# Varying a nanobody against a glutaredoxin domain-containing protein

The starting design was a 116-residue nanobody modelled against a glutaredoxin domain-containing protein from Actinomycetes.

Target sequence: MTESGPSDTTAPITIYWRRWCPYCQRLGVRLRLAGIPFRKVDITRDPAAAAEVRAITGGDEVTPTVLANGHQLVNPSVDEIRAALAASPPVS

Starting nanobody: QLQLVESGGGLVQAGGSMRLSCAASGSASNTEDGWHRQAPGKQRELVAAIFEGEGMVDDSVKGRFTISRDNTKNTVYLQMNSLKVEDTAVYYCAREDYEYDDIEYWGQGTQVTVSS

Co-folded model of the target and the binder:
């Protein structure tokens, strides 16, 4: 049985984070309370992820940085994440 | 080895108040502490969490439940006011220690029963 299907309108979000990042922990708590699933990527242990964050932020390794439905969000609120999930993916 | 022990549960009439306590045997400076509940036949849900002094609660209990932590006693509290029958559940405290990746500690649970 295959689990693959058409587009997943509730695709998981990705949080670029680091250990001992209070904004990251608070966002994680708020997302869990809101019932929004997410995965975390620790940029201190993933140089490619750290480089991606630098590209998004213009050079700094700002956390949390969130990928949601193709949108790149720096230190977002849950409401901003919801808005990104409901929006059309950004055009290249 | 961290242990979490809940107390304060029991029977209460609707509209009443109750305070749950969660005592931890070990201390850590970078933890998220939370209260979850599970009603019979339902999935366990996060109800409240506290991190660095900021308490956050689920919308369904906003204005009625407050989470707090006393670092000198290494104890987390859940103050429950204006209790409703639908708040009946086993309440579990949990702690995530951010110094040890993905490690989550759980208490044994305490029953809260709200009667009409």
């Amino acid at each position: 049985m295959t689990e693959s299907g058409p587009s997943d309108t509730t695709a998981p979000i990705t949080i670029y984070w680091r250990r001992w990042c209070p904004y990251c922990q608070r966002l994680g708590v708020r997302l869990r309370l809101a019932g929004i699933p997410f995965r975390k990527v620790d940029i201190t242990r993933d140089p490619a992820a750290a480089a991606e964050v630098r590209a998004i932020t213009g050079g700094d390794e700002v956390t949390p940085t969130v990928l949601a439905n193709g949108h790149q969000l720096v230190n977002p609120s849950v409401d901003e994440i919801r808005a990104a999930l409901a929006a059309s993916p950004p055009v290249s | 080895q961290l242990q979490l022990v809940e107390s304060g549960g029991g029977l209460v009439q609707a509209g009443g108040s109750m305070r749950l306590s969660c005592a931890a045997s070990g201390s850590a400076s970078n933890t998220e502490d939370g209260w979850h509940r599970q009603a019979p036949g339902k999935q366990r849900e996060l109800v409240a969490a506290i991190f660095e002094g900021e308490g956050m609660v689920d919308d369904s209990v906003k204005g009625r439940f407050t989470i707090s932590r006393d670092n000198t006693k290494n104890t987390v509290y859940l103050q429950m006011n204006s209790l409703k029958v639908e708040d009946t559940a086993v309440y579990y405290c949990a702690r995530e220690d951010y110094e040890y990746d993905d490690i989550e500690y759980w208490g044994q649970g305490t029953q809260v029963t709200v009667s009409s």

Residues are numbered sequentially along each chain, not by an antibody scheme. The nanobody sat across a target helix and the loop preceding it. Its CDR2 laid Ala49, Phe51 and Met56 along the helix, while Glu52 and Glu54 paired with arginines there and framework Leu46 covered target Leu33. In CDR1, Glu32 formed a salt bridge with target Arg32. The target's loop residues, Arg19 and Trp20, were met by CDR3 and by Asn30 of CDR1.

All structures and outcomes were computed rather than measured, with each effect drawn from comparing predicted interfaces. Every round mutated the best design so far, called the baseline.

## CDR2 and CDR3 along the helix

Round 1 changed binder Glu54 to Leu. The glutamate had rested against target Arg26 and formed salt bridges with Arg26 and Arg30. Due to this mutation, the predicted interaction was undermined, and the baseline stayed. The variant could not be placed reliably on the target, so its contacts were unknown. Leucine has no charge to offer the arginines, which probably accounted for the loss.

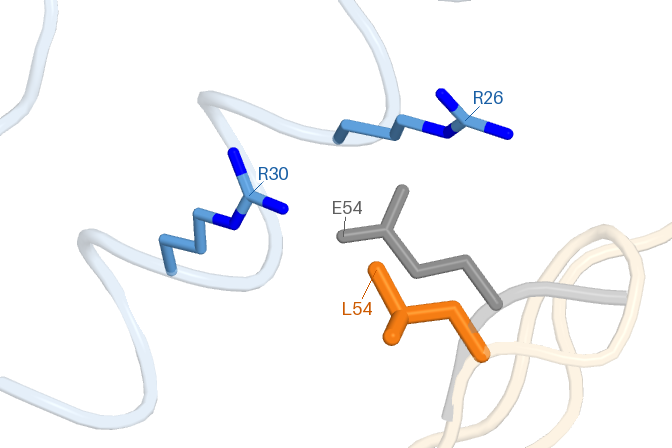
Binder Glu54 to Leu beside target Arg26 and Arg30, with the old side chain in gray, the new one in orange and target residues in blue. The close-ups each come from a single predicted structure, whose polar contacts are dashed; the discussion ignores those that don't recur across predictions.

Round 2 combined binder Asp58 to Phe with Tyr98 to Glu. Asp58 had only grazed target Leu33, while Tyr98 had lain against target Gln25 and made a backbone hydrogen bond to Arg19. Relative to the baseline, the pair weakened the predicted association and was dropped. No dependable pose emerged, and neither mutation could be blamed separately.

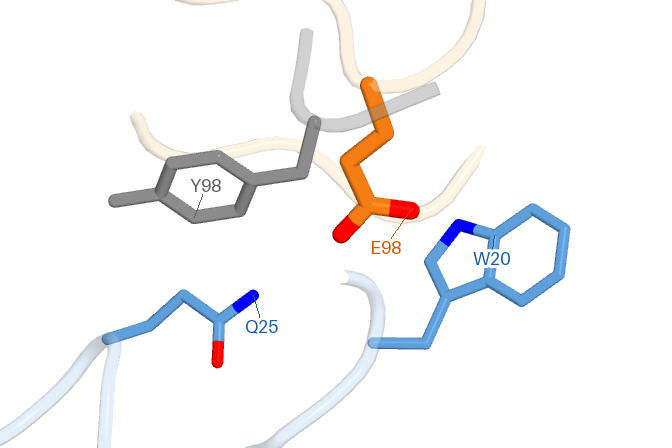
Binder Tyr98 to Glu near target Trp20 and Gln25, with the variant laid onto the earlier design's pose.

## CDR1 at the target's tryptophan

Round 3 changed binder Asn30, which had leaned on target Trp20, to Trp. The predicted outcome for engagement of the target was an improvement, and this variant became the baseline. Trp30 kept the contact with target Trp20 and reached Pro22 as well. Binder Glu99 gained a backbone hydrogen bond to target Arg19, while binder Glu52 left target Pro22. A broad aromatic ring likely suited the tryptophan and proline rings better than a small polar amide did.

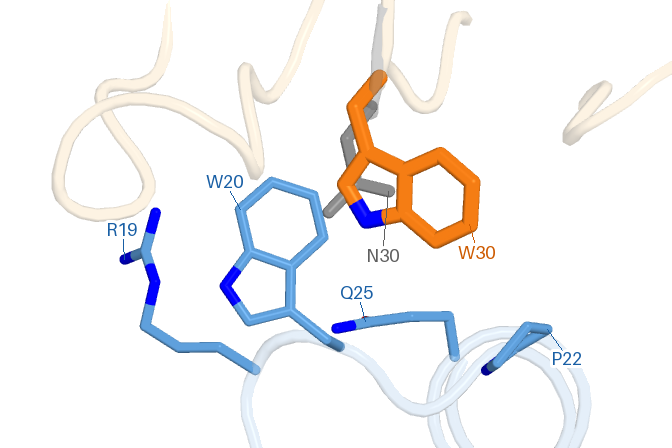
Binder Asn30 to Trp among target Arg19, Trp20, Pro22 and Gln25.

## The edges of the interface

Round 4 changed binder Asp58, which had been at the fringe of target Leu33, to Ile. The binder carrying this mutation was predicted to roughly match the baseline in binding, so Asp58 stayed. Ile58 settled against target Leu33, and binder Trp30 added contacts with target Cys21 and Gln25, but binder Phe51 lost target Pro22. These shifts may have offset one another.

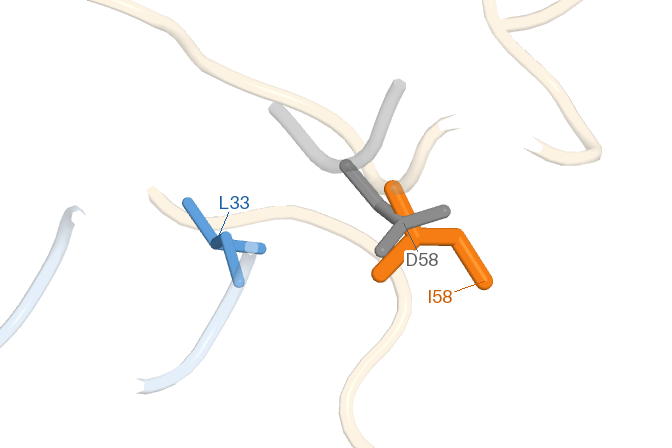
Binder Asp58 to Ile next to target Leu33.

Round 5 changed binder Asp101 to Lys and Asp102 to Thr. Asp101 had formed a salt bridge with target Arg45, and Asp102 had skimmed target Trp17 and Arg19. Due to these mutations, the modelled interaction was undermined, and neither was kept. Lys101 found no stable partner, and Thr102 only brushed target Trp17. Removing acids and adding a positive charge near arginines was plausibly unfavorable, though the individual effects were not separated.

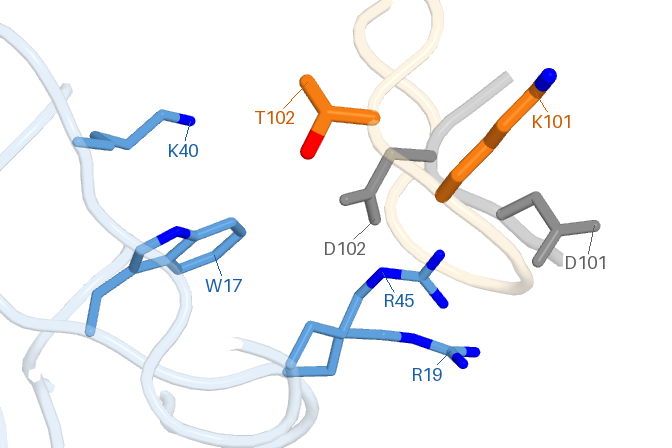
Binder Asp101 to Lys and Asp102 to Thr, with target Trp17, Arg19, Lys40 and Arg45.

Round 6 paired binder Tyr98 to Asp with Asp101 to Ser. Tyr98 had rested on target Gln25 and hydrogen-bonded to it, besides its backbone bond to Arg19, and Asp101 had paired with target Arg45. Compared with the baseline, the mutations weakened the computed association and were discarded.

Asp98 retained only the backbone bond, and Ser101 made only faint contact with target Trp17 and Arg19. Binder Phe51 and Met56 came away from target Arg26 and Arg30, respectively. A new salt bridge from binder Glu96 to target Lys40 apparently did not compensate, and either mutation could have been responsible.

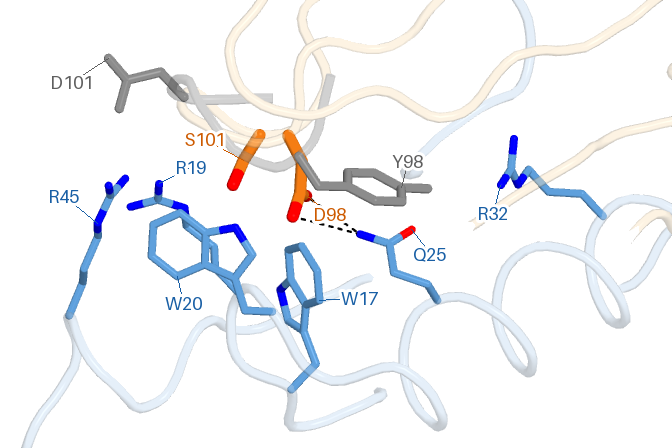
Binder Tyr98 to Asp and Asp101 to Ser, with target residues including Arg19, Gln25 and Arg45.

## Around the helix arginines

Round 7 changed binder Glu54, the salt-bridge partner of target Arg26 and Arg30, to Trp. The expected result for target engagement was a loss, so the glutamate remained. Trp54 spread over target Arg26, Val29 and Arg30, but binder Phe51 and Glu52 both lost their hold on Arg26, and binder Met56 shifted from target Val29 to Leu33. As with leucine, nonpolar surface seemed a poor substitute for negative charge.

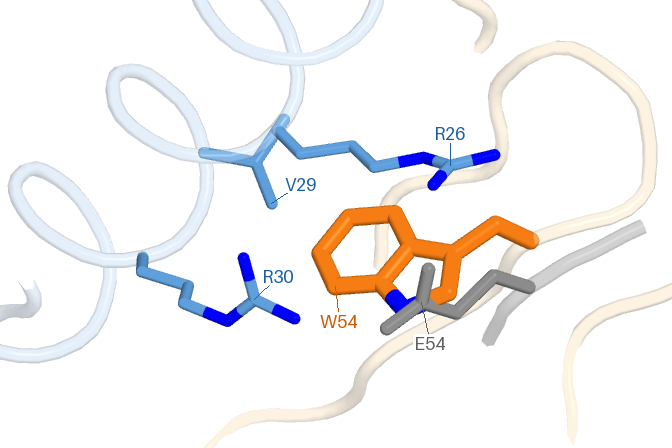
Binder Glu54 to Trp beside target Arg26, Val29 and Arg30.

Round 8 changed binder Glu54 to Gln and Asp101 to Glu. Glu54 had paired with target Arg26 and Arg30, and Asp101 with target Arg45. The binder carrying both mutations was predicted to bind less well than the baseline and was set aside. Gln54 still reached the same arginines, but through hydrogen bonds, and Glu101 merely grazed target Arg19. Glutamine preserves glutamate's shape without its charge, so the result fitted a need for an acid at position 54, although Glu101 may have contributed.

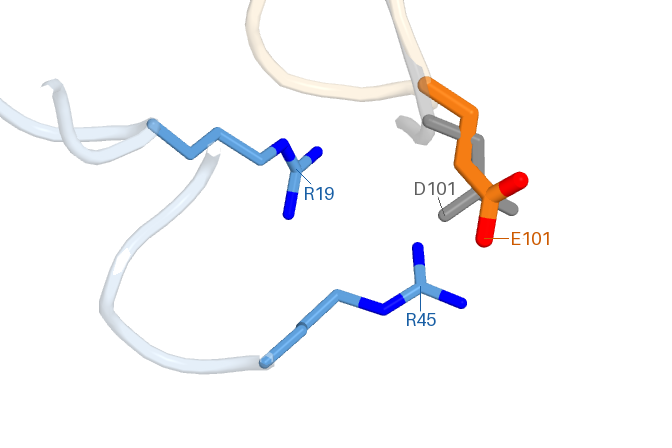
Binder Asp101 to Glu near target Arg19 and Arg45.

Round 9 changed binder Glu52, which had also formed a salt bridge with target Arg26, to Gln. With this mutation, the predicted interaction was essentially undisturbed, and the baseline stood. Gln52 kept only marginal contact with target Pro22 and Arg26. The bridge appeared dispensable, perhaps because binder Glu54 already supplied a countercharge to that arginine.

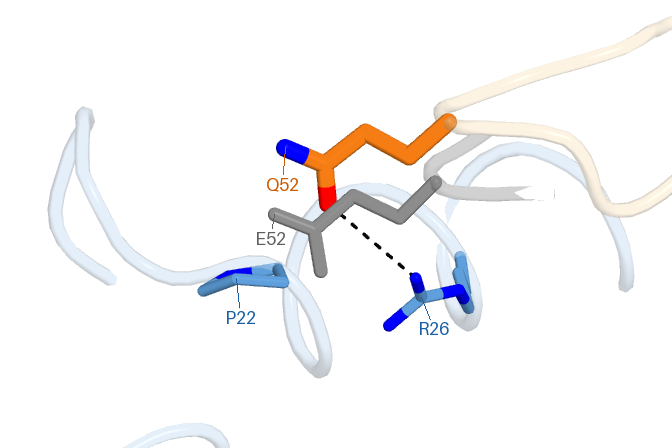
Binder Glu52 to Gln beside target Pro22 and Arg26.

Round 10 changed binder Met56, which had lain across target Val29 and Arg30, to Leu. Relative to the baseline, this did not appreciably alter the modelled association, and Met56 was retained. Leu56 touched only target Val29. Nearby, binder Phe51 traded target Pro22 for Val29, and binder Glu52 lost its salt bridge. Binder Glu54 gave up target Arg30 while settling against Arg26, and binder Glu96 paired with target Lys40. The interface seemed to absorb a similar hydrophobic residue by rearranging.

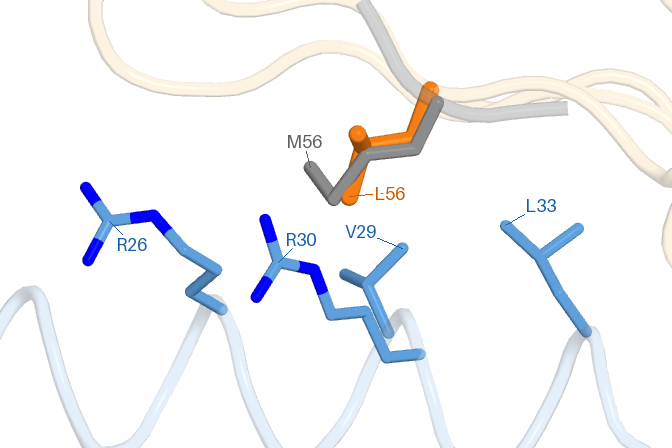
Binder Met56 to Leu with target Arg26, Val29, Arg30 and Leu33.

## The flanks near target Leu33 and Arg19

Round 11 changed binder Val57, which had made only glancing contact with target Leu33, to Tyr. The computed outcome for engagement was an improvement, and Tyr57 joined Trp30 in the baseline. The tyrosine was just as peripheral to target Leu33 as the valine had been, so the contacts did not explain the gain.

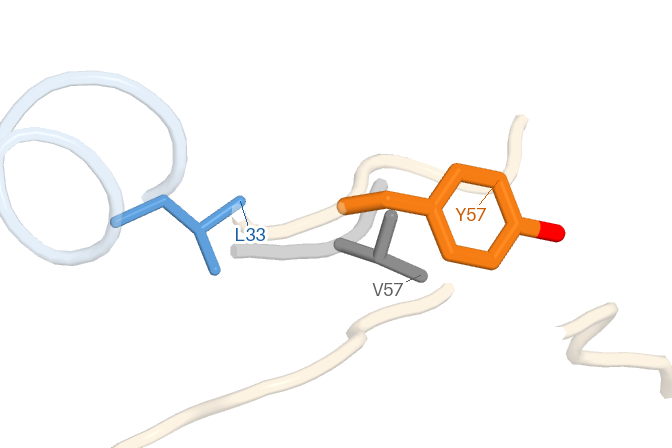
Binder Val57 to Tyr near target Leu33.

Round 12 changed binder Asp101 to Glu on its own. In the new baseline, the aspartate had paired with target Arg19. The binder carrying this mutation was expected to bind about as well as the baseline, which kept Asp101. Glu101 formed a salt bridge with target Arg45 instead, suggesting that either acid could find an arginine here. This also pointed to Gln54 as the likelier cause in round 8, although the baselines differed.

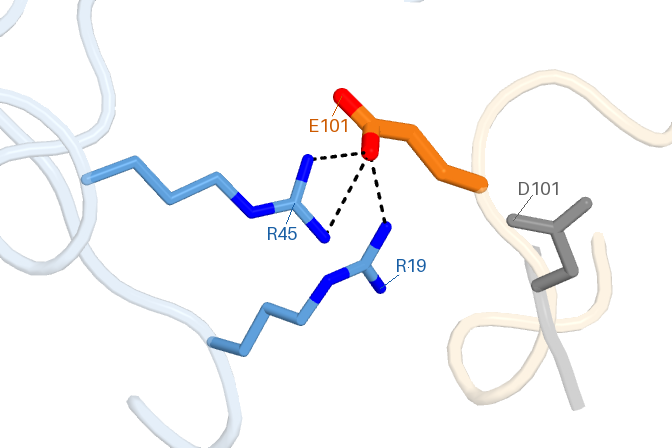
Binder Asp101 to Glu with target Arg19 and Arg45.

Round 13 changed binder Tyr57, which had skirted target Leu33, to Trp. Due to this mutation, the predicted interaction was undermined, and tyrosine stayed. Trp57 likewise hardly reached target Leu33, again leaving the contacts uninformative. Aromatic bulk alone did not appear to be what this position rewarded.

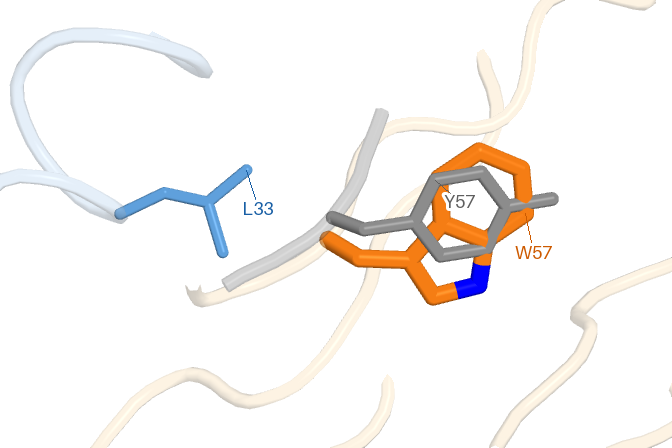
Binder Tyr57 to Trp near target Leu33.

## The start of the helix and the adjoining loop

Round 14 combined binder Phe51 to Leu with Tyr57 to Gly. Phe51 had covered target Pro22, Gln25 and Arg26, while Tyr57 had only brushed target Leu33. Against the baseline, the pair weakened the predicted association and was not carried forward. Leu51 held target Gln25 and Arg26 but lost Pro22, and Gly57 stayed at the margin of target Leu33. Reduced coverage of the helix, a more flexible backbone at the glycine, or both could have been responsible.

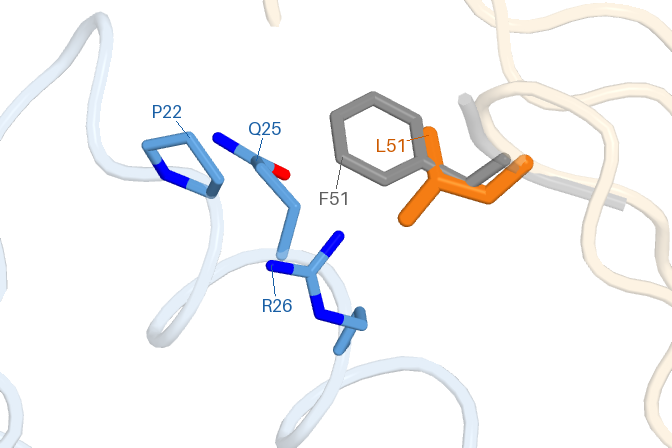
Binder Phe51 to Leu beside target Pro22, Gln25 and Arg26.

Round 15 changed binder Phe51 to Asn alone, replacing the ring that had spanned target Pro22, Gln25 and Arg26. The predicted outcome for engagement was a large loss, and Phe51 remained. Asn51 scarcely reached target Gln25, Arg26 and Val29. Binder Tyr98 lost its hydrogen bond to target Gln25, although binder Ala49 gained contact with target Val29. A small polar side chain probably left the middle of the interface poorly filled.

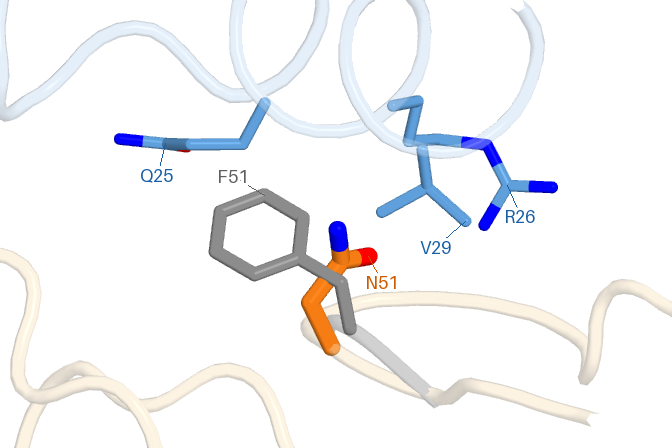
Binder Phe51 to Asn near target Gln25, Arg26 and Val29, with the old binder laid onto the new pose.

Round 16 changed binder Trp30 to Tyr and Tyr98 to Leu. Trp30 had rested on target Trp20 and Pro22. Tyr98 had met target Gln25 through packing and a hydrogen bond, and Arg19 through a backbone bond. The binder carrying both mutations was predicted to outperform the baseline in binding, and replaced it.

Tyr30 contacted only target Trp20. Leu98 kept the backbone bond and still lay against target Gln25, without hydrogen-bonding to it. The contacts did not explain the gain, and neither mutation could be credited alone.

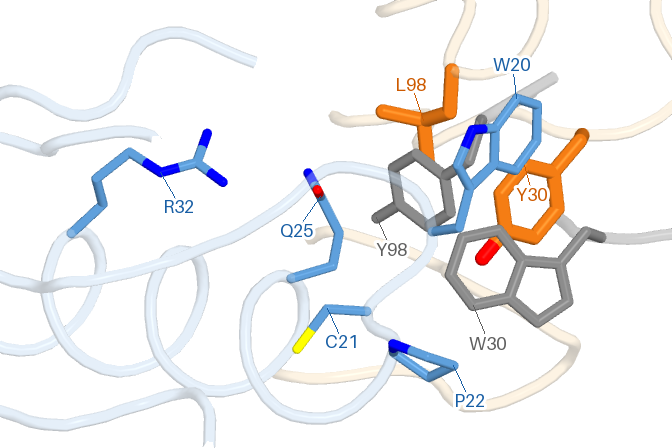
Binder Tyr98 to Leu and Trp30 to Tyr, with target Trp20, Cys21, Pro22, Gln25 and Arg32.

## The interface as a whole

The round 16 variant was the best overall, differing from the start by Asn30 to Tyr, Val57 to Tyr and Tyr98 to Leu. Its predicted binding was far better than the starting design's, and its interface was modelled with moderate confidence.

Final nanobody: QLQLVESGGGLVQAGGSMRLSCAASGSASYTEDGWHRQAPGKQRELVAAIFEGEGMYDDSVKGRFTISRDNTKNTVYLQMNSLKVEDTAVYYCAREDLEYDDIEYWGQGTQVTVSS

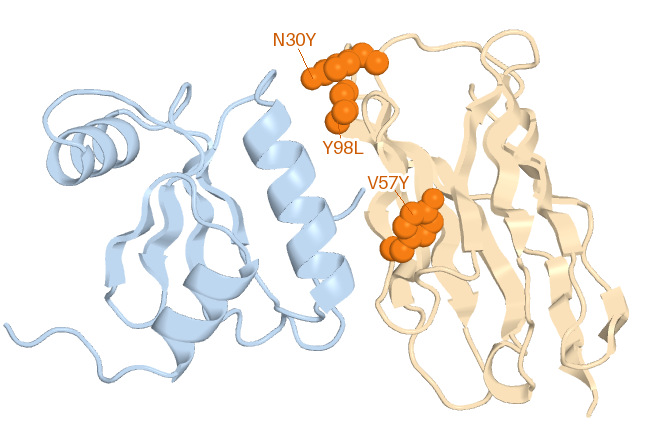
The whole final complex, with the target in pale blue, the binder in pale orange and side chains that differ from the start as orange spheres.

Against this target, the predictions favored a binder with phenylalanine at 51 covering the start of the helix, an acid at 54 facing target Arg26 and Arg30, and an aromatic ring at 30 against target Trp20. They also favored tyrosine at binder position 57, for reasons the contacts left open. Paired mutations suggested, less firmly, an acid at binder position 101 and an uncharged side chain at 98 large enough to lie against target Gln25. Gln52, Leu56 and Ile58 in the binder were tolerated without benefit.

The predictions most strongly disfavored a small polar residue at binder position 51. They also argued against removing the charge at 54 or placing tryptophan at 57 and, more tentatively, against adding an acid at 98 or losing the one at 101.